Biochemist: Which surface of the target does this minibinder cover? Here are the sequences.

Target, a DUF1311 domain-containing protein from Gammaproteobacteria: MKKYFIAVLLYIISMPTSAGSIDLKSKESYEKDSQQICYQKWNKRGELNSRMYKHCMEGQMDGYKELKYLHQYANQSFYSETAFPYCRDKWTKRGISDTRMMAHCLNQEIEGIKDVMYYREQYGEDTVNRIVARALVQFGSWNMAAYKVKRYFE

Starting binder: MRRRPRRFFVQLRRFERAIRKAKTEEEADAVLDEYLAEVGEDDEFLRFFLRYILYKAKKRLRKQ

In silico complex, binder last:
Amino acid sequence: MKKYFIAVLLYIISMPTSAGSIDLKSKESYEKDSQQICYQKWNKRGELNSRMYKHCMEGQMDGYKELKYLHQYANQSFYSETAFPYCRDKWTKRGISDTRMMAHCLNQEIEGIKDVMYYREQYGEDTVNRIVARALVQFGSWNMAAYKVKRYFE
Amino acid sequence: MRRRPRRFFVQLRRFERAIRKAKTEEEADAVLDEYLAEVGEDDEFLRFFLRYILYKAKKRLRKQ
């Protein structure tokens, strides 16, 4: 039990809840959001930089592909209760979702989980698990949890 | 630092090095299959990270 307290912590967080939907928007809906983001970025007074717009859209749709891949873990609490809602809320503004940045955010959340596991090995499970639990309640973010642990032991 | 058998971070680092040497998606799949055979079925986090690292590696290989 003590040696795998992070698993117990994640198990507690992973208890099934019917928390709000984490369903992805349709591909079409994300594509429309991406068009708006990329158009605003690369259209200057009616002159669209077509090369940069296309590159921007490729980045957005690549981000969507990564979201689809990661969403296979939607039944896992580390994703559904924290990482995805955190990244979605951070990168959705007025209903417009930035899929490139959402994917980057989720990648950082996964790195945060890896860092937490490293810190548990280095500094002991009890203190690290307590700090992580508080950060997840407060922020819903593994990247923030890893940061709080790092700051505590500095 | 004391060595520990099947430690998460040591196993993950070993896998990362092995997957970086893969030159095709088929080689990368074979590396994953080898490592998954050594990892217990109940080690869900390690198995998750192995699959995630493979996904990123395949993405890299497709861009070559």

Structural biologist: A mostly helical one. The binder's third helix lies across target Y69, L70, Y73, F78, I110 and I113, with E66 at one edge, while its first helix meets K114, M117 and Y118. None of these binders has been made or assayed, so every structure and outcome is a prediction. Each design is compared with the parent sequence, the best one up to that point.

Biochemist: What does the binder edit K59R do?

Structural biologist: K59, in the third helix, forms a salt bridge with target E66. The design ranks about the same, so lysine stays. Arginine pairs with target D62 instead, apparently trading one salt bridge for an equivalent one.

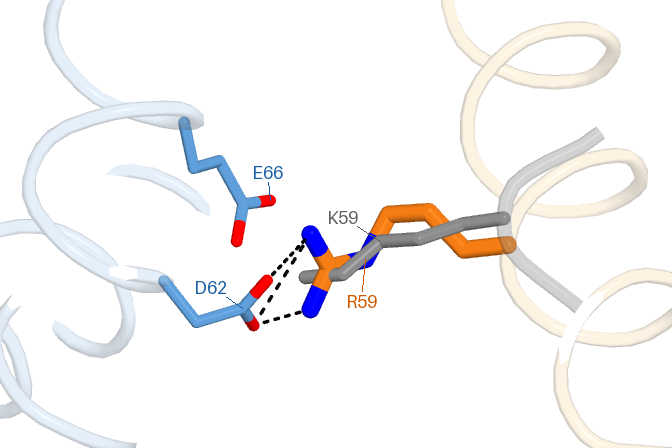
K59R near target D62 and E66, with the old side chain gray, the new one orange and target residues blue. Each close-up shows one of several predicted models, with close polar atoms joined by dashes; the text counts only contacts that most of the models share.

Biochemist: And F49V, in the same helix?

Structural biologist: F49 rests against target I110, I113 and K114. The edit is predicted to diminish binding, and the binder can no longer be placed reliably. Valine is probably too short to cover that nonpolar patch, and it suits a helix less well.

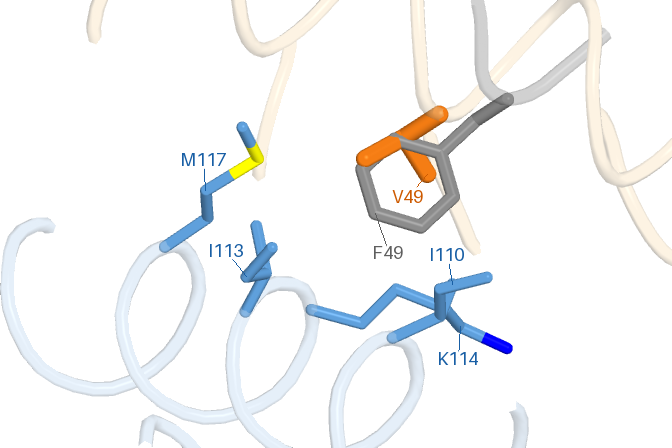
F49V with target I110, I113, K114 and M117.

Biochemist: What about F9Q+F48Y?

Structural biologist: F9, in the first helix, touches target Y118, while F48, in the third, sits among target Y73, F78 and I110. This design ranks worse, with an uncertain binding mode. Both edits add polarity at nonpolar contacts, and either could be responsible.

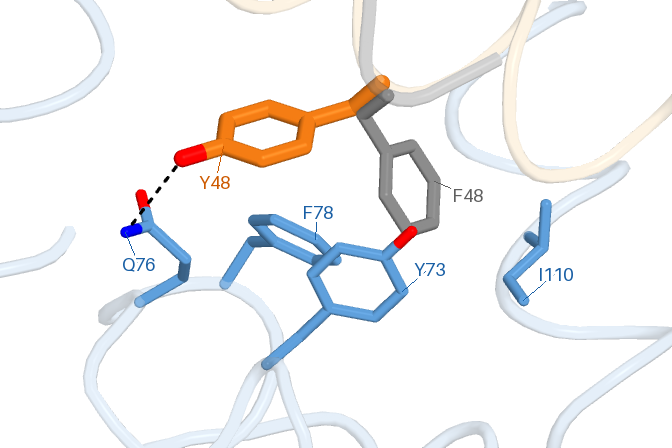
F48Y with target Y73, Q76, F78 and I110.

Biochemist: How does E44V+F48A fare?

Structural biologist: E44, early in the third helix, has no lasting contact with the target, and F48 occupies the site I just described. The predicted effect is negative, and no dependable arrangement emerges. Losing the ring plausibly leaves a gap, though the valine may contribute too.

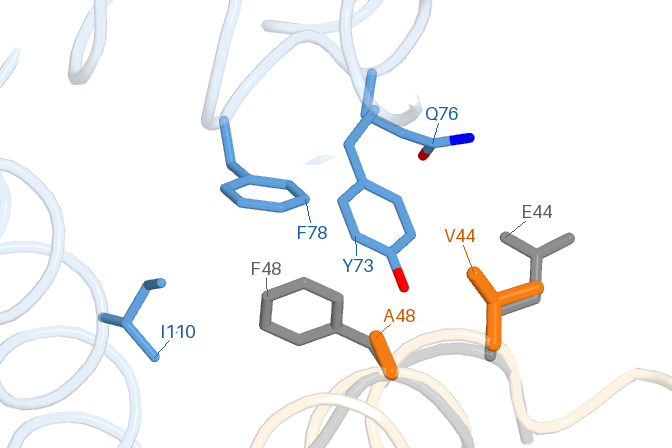
E44V+F48A laid onto the parent's pose, with target Y73, Q76, F78 and I110.

Biochemist: What happens with F9R?

Structural biologist: It replaces the ring that lies against target Y118. The design ranks far better and becomes the parent sequence. R9 still touches Y118, but the binder shifts: its F8 gains contact with Y118 and a backbone hydrogen bond to target E121, while its E16 loses a salt bridge to target K114. Arginine can lie along an aromatic ring and may suit the acidic E121 nearby, so I suspect it favors this new seating.

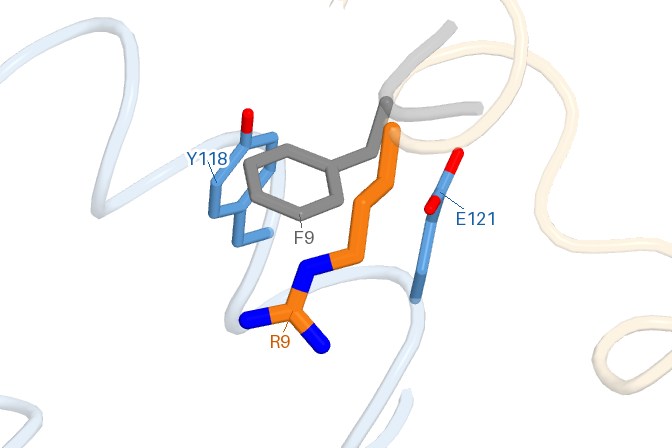
F9R with target Y118 and E121.

Biochemist: What about R2H+K63S?

Structural biologist: R2 is in the opening loop and K63 at the end of the third helix, and neither holds on to the target. The predicted effect is neutral, so neither edit is kept. The replacements also stay clear of the interface, which probably explains it.

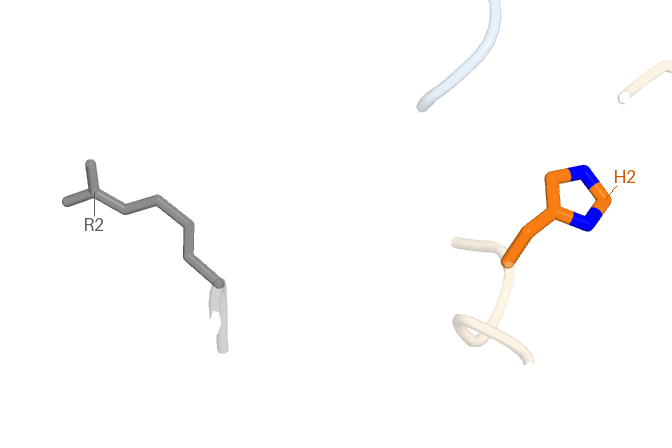
R2H, with the old binder laid onto the new pose and no target residue close enough to draw.

Biochemist: And R51H?

Structural biologist: R51, in the third helix, makes a backbone hydrogen bond to target Y69. The edit is predicted to stabilize the complex and joins F9R in the parent sequence. Histidine keeps the same bond, so the contacts don't explain the gain. A compact, mostly neutral ring may simply sit more comfortably near the target's tyrosines.

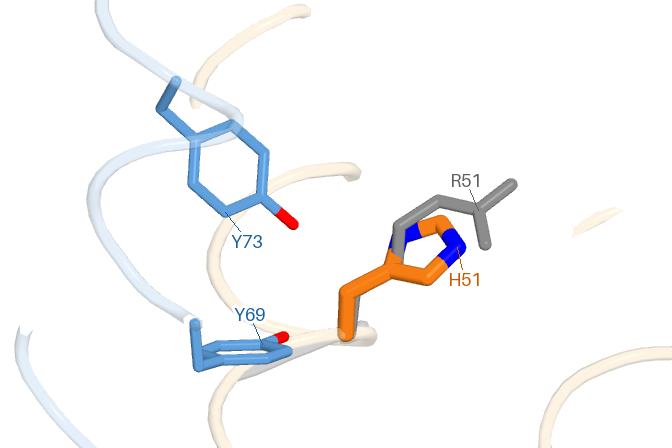
R51H with target Y69 and Y73.

Biochemist: What does F48Y do by itself?

Structural biologist: F48 still nestles among target Y73, F78 and I110. Tyrosine is predicted to diminish binding sharply, and the binder's position becomes unclear. The only addition is a hydroxyl, which suggests the site lacks either room or a hydrogen-bonding partner for it.

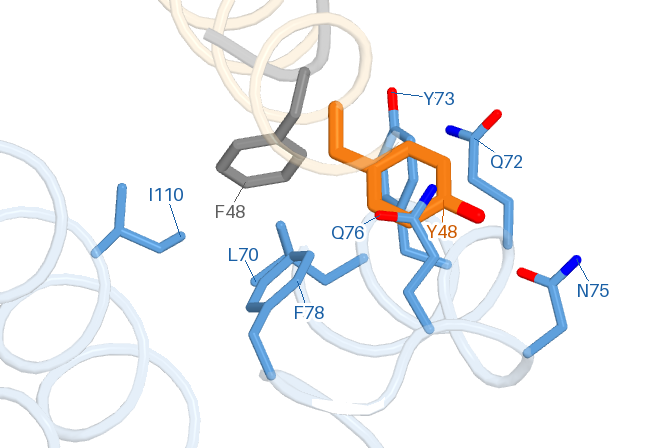
F48Y laid onto the parent's pose, with target residues including L70, Y73, F78 and I110.

Biochemist: How about K56E?

Structural biologist: K56, in the third helix, pairs with target E66. The predicted effect is strongly negative, and the modelled complex is unreliable. Reversing the charge likely turns an attraction into a repulsion.

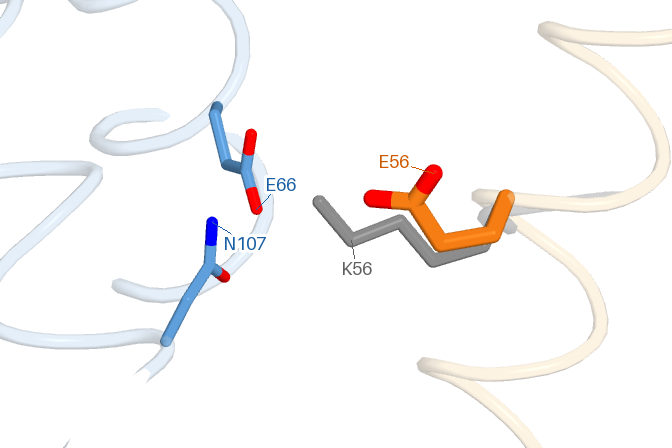
K56E laid onto the parent's pose, with target E66 and N107.

Biochemist: And F48W?

Structural biologist: Again this replaces the ring that meets target Y73, F78 and I110. The design ranks far worse, with no trustworthy placement. Tryptophan is aromatic but bulkier, and together with the tyrosine result this points to a site closely fitted to phenylalanine.

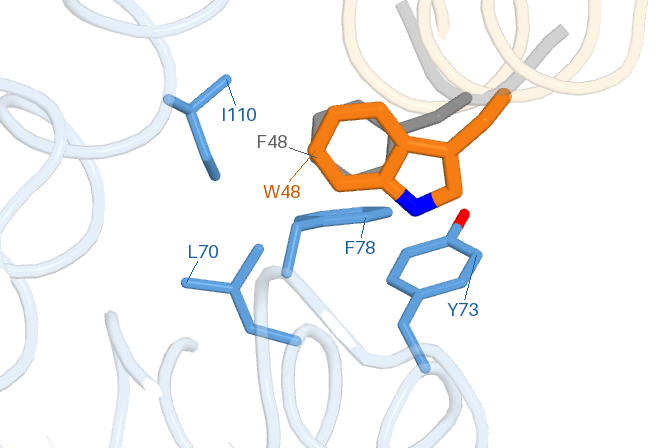
F48W with target L70, Y73, F78 and I110.

Biochemist: What about F8W, in the first helix?

Structural biologist: F8 lies against target M117 and Y118, and its backbone bonds to E121. The edit is predicted to destabilize the complex greatly. W8 keeps all of that and also reaches target K114, but binder F45 loses touch with M117. The larger ring may crowd its neighbor, so an added contact need not mean a better fit.

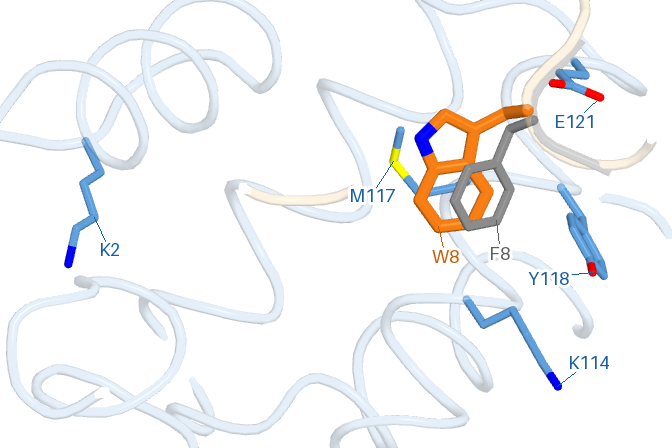
F8W with target K2, K114, M117, Y118 and E121.

Biochemist: How does F49Q+Y52L come out?

Structural biologist: F49 covers target I110, I113 and K114. Y52, a helical turn along, touches target L70 and I110 and hydrogen-bonds to N107. The design ranks much worse, and its docking is uncertain. Glutamine puts a polar group on a greasy patch, and leucine cannot make the hydrogen bond, but I can't apportion the loss.

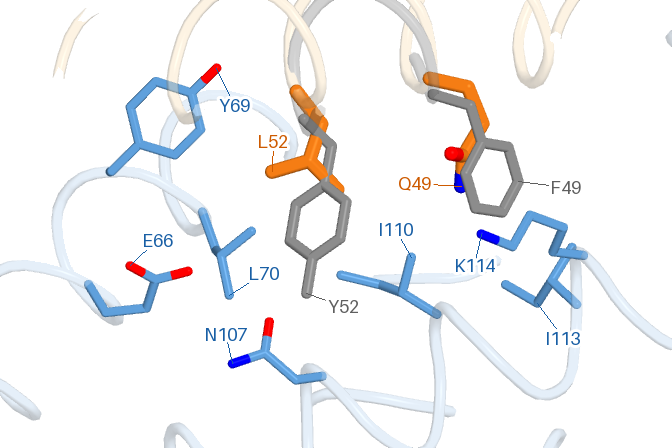
F49Q+Y52L with target residues including L70, N107, I110, I113 and K114.

Biochemist: And F8R?

Structural biologist: That removes the ring on target M117 and Y118. Binding is predicted to diminish greatly, and the binder finds no clear seat. A charged side chain probably suits this nonpolar spot poorly, especially with target lysines nearby. Given the tryptophan result, both size and chemistry seem to matter here.

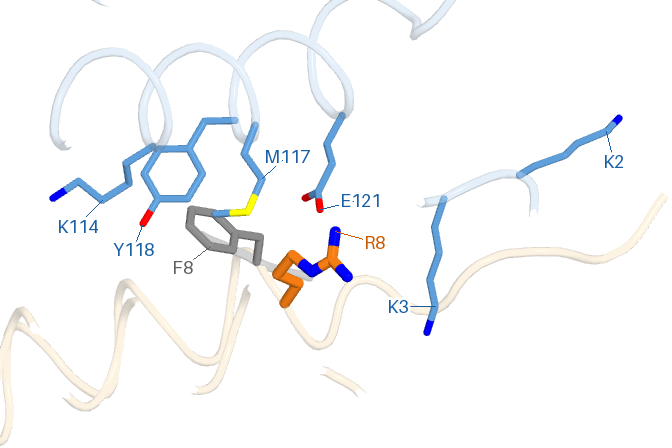
F8R with target K2, K3, K114, M117, Y118 and E121.

Biochemist: What does R7K+Y55I do?

Structural biologist: In the parent sequence, loop residue R7 forms a salt bridge with target E121, and Y55, in the third helix, leans on target E66 and Y69. The predicted effect is large and negative, leaving the interface undefined. Lysine keeps the charge, so I suspect the loss of the flat tyrosine ring, though neither edit is seen alone.

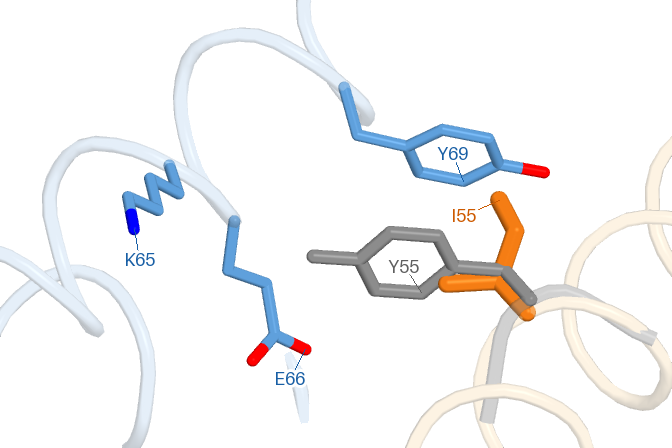
Y55I laid onto the parent's pose, with target K65, E66 and Y69.

Biochemist: What about F48Y+Y55D?

Structural biologist: F48 contacts target Y73, F78 and I110, and Y55 contacts E66 and Y69. The pair is predicted to destabilize the complex severely, with no credible geometry. F48Y alone already does that, so we learn little about aspartate, although an acid beside E66 looks unfavorable.

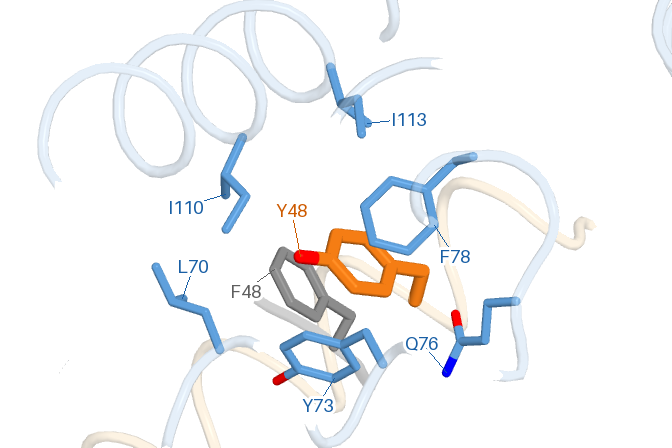
F48Y with target L70, Y73, Q76, F78, I110 and I113.

Biochemist: And R9F+Y52R?

Structural biologist: R9 touches target Y118 and has a backbone hydrogen bond to E121, while Y52 meets target L70, I110 and N107. This ranks far worse, and where the binder sits is in doubt. It undoes the helpful F9R and puts a charge against nonpolar residues, so both edits may cost something.

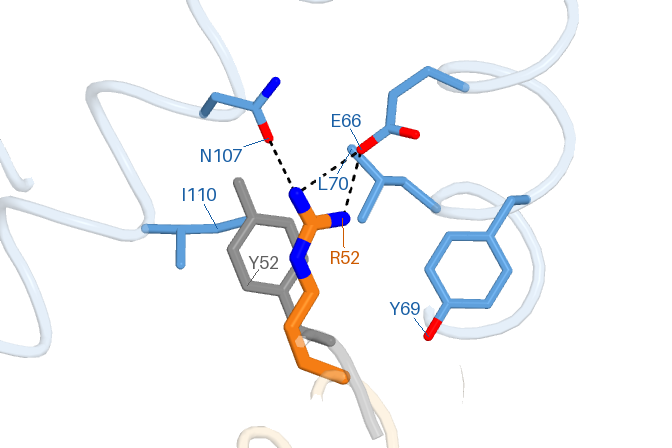
Y52R with target E66, Y69, L70, N107 and I110.

Biochemist: How does R13E+F45L fare?

Structural biologist: R13, in the first helix, only grazes target Y118. F45, in the third, contacts target F5, I6, F78, I113 and M117. The pair is predicted to boost binding, and both edits enter the parent sequence. E13 still just brushes Y118, and L45 keeps only I113 and M117, so the contacts offer no clear explanation. Leucine may fit more easily, or glutamate may temper the binder's positive charge near target K114, but neither can take the credit alone.

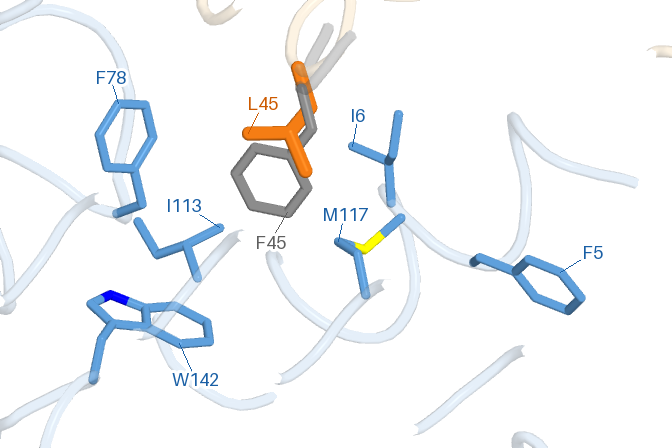
F45L with target F5, I6, F78, I113, M117 and W142.

Biochemist: What about E13Q+F48L?

Structural biologist: E13 skims target Y118, and F48 spans target Y73, F78 and I110. The design ranks far worse. Q13 remains marginal, while L48 keeps Y73 and F78 but loses I110. The binder shifts, regaining the salt bridge from its E16 to target K114, but L45 leaves target I113 and H51 loses its bond to target Y69. Leucine probably cannot span the site as phenylalanine does, though losing the charge at position 13 may also count.

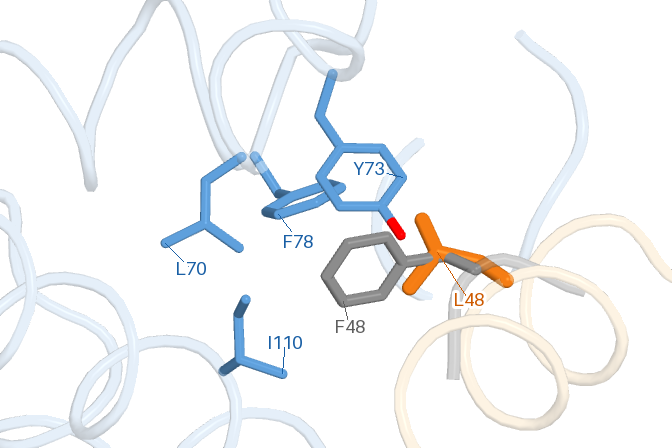
F48L with target L70, Y73, F78 and I110.

Biochemist: Which design is best overall?

Structural biologist: The one carrying F9R+R13E+F45L+R51H. It ranks far better than the start, and its interface is predicted with confidence.

Final binder: MRRRPRRFRVQLERFERAIRKAKTEEEADAVLDEYLAEVGEDDELLRFFLHYILYKAKKRLRKQ

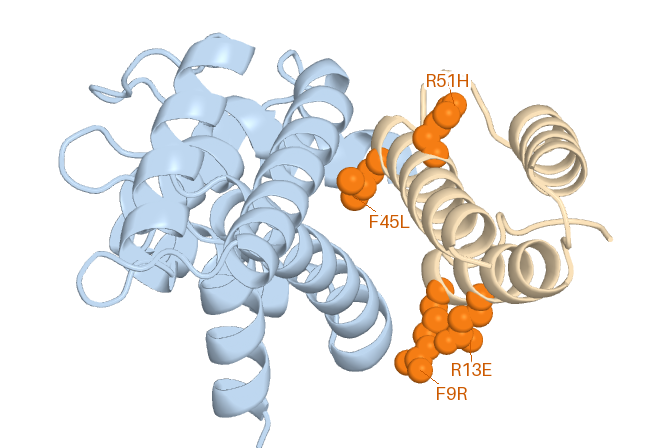
The final complex, with the target pale blue, the binder pale orange and side chains that differ from the start as orange spheres.

Biochemist: So what does this target want from a binder?

Structural biologist: The predictions favor a closely fitted aromatic core: binder F48 among target Y73, F78 and I110, F49 over I110, I113 and K114, and F8 on M117 and Y118. Binder Y52, reaching target L70 and N107, and Y55, against Y69, look worth keeping, though they change only in paired edits.

Around that core, the predictions favor arginine at binder position 9 beside target Y118 and E121, histidine at 51, and E13 together with L45. Target E66 calls for a positive partner at 56, while 59 accepts lysine or arginine. They argue against an acid at 56, a small side chain at 49, extra bulk or positive charge at 8, and replacing F48, even with another aromatic residue.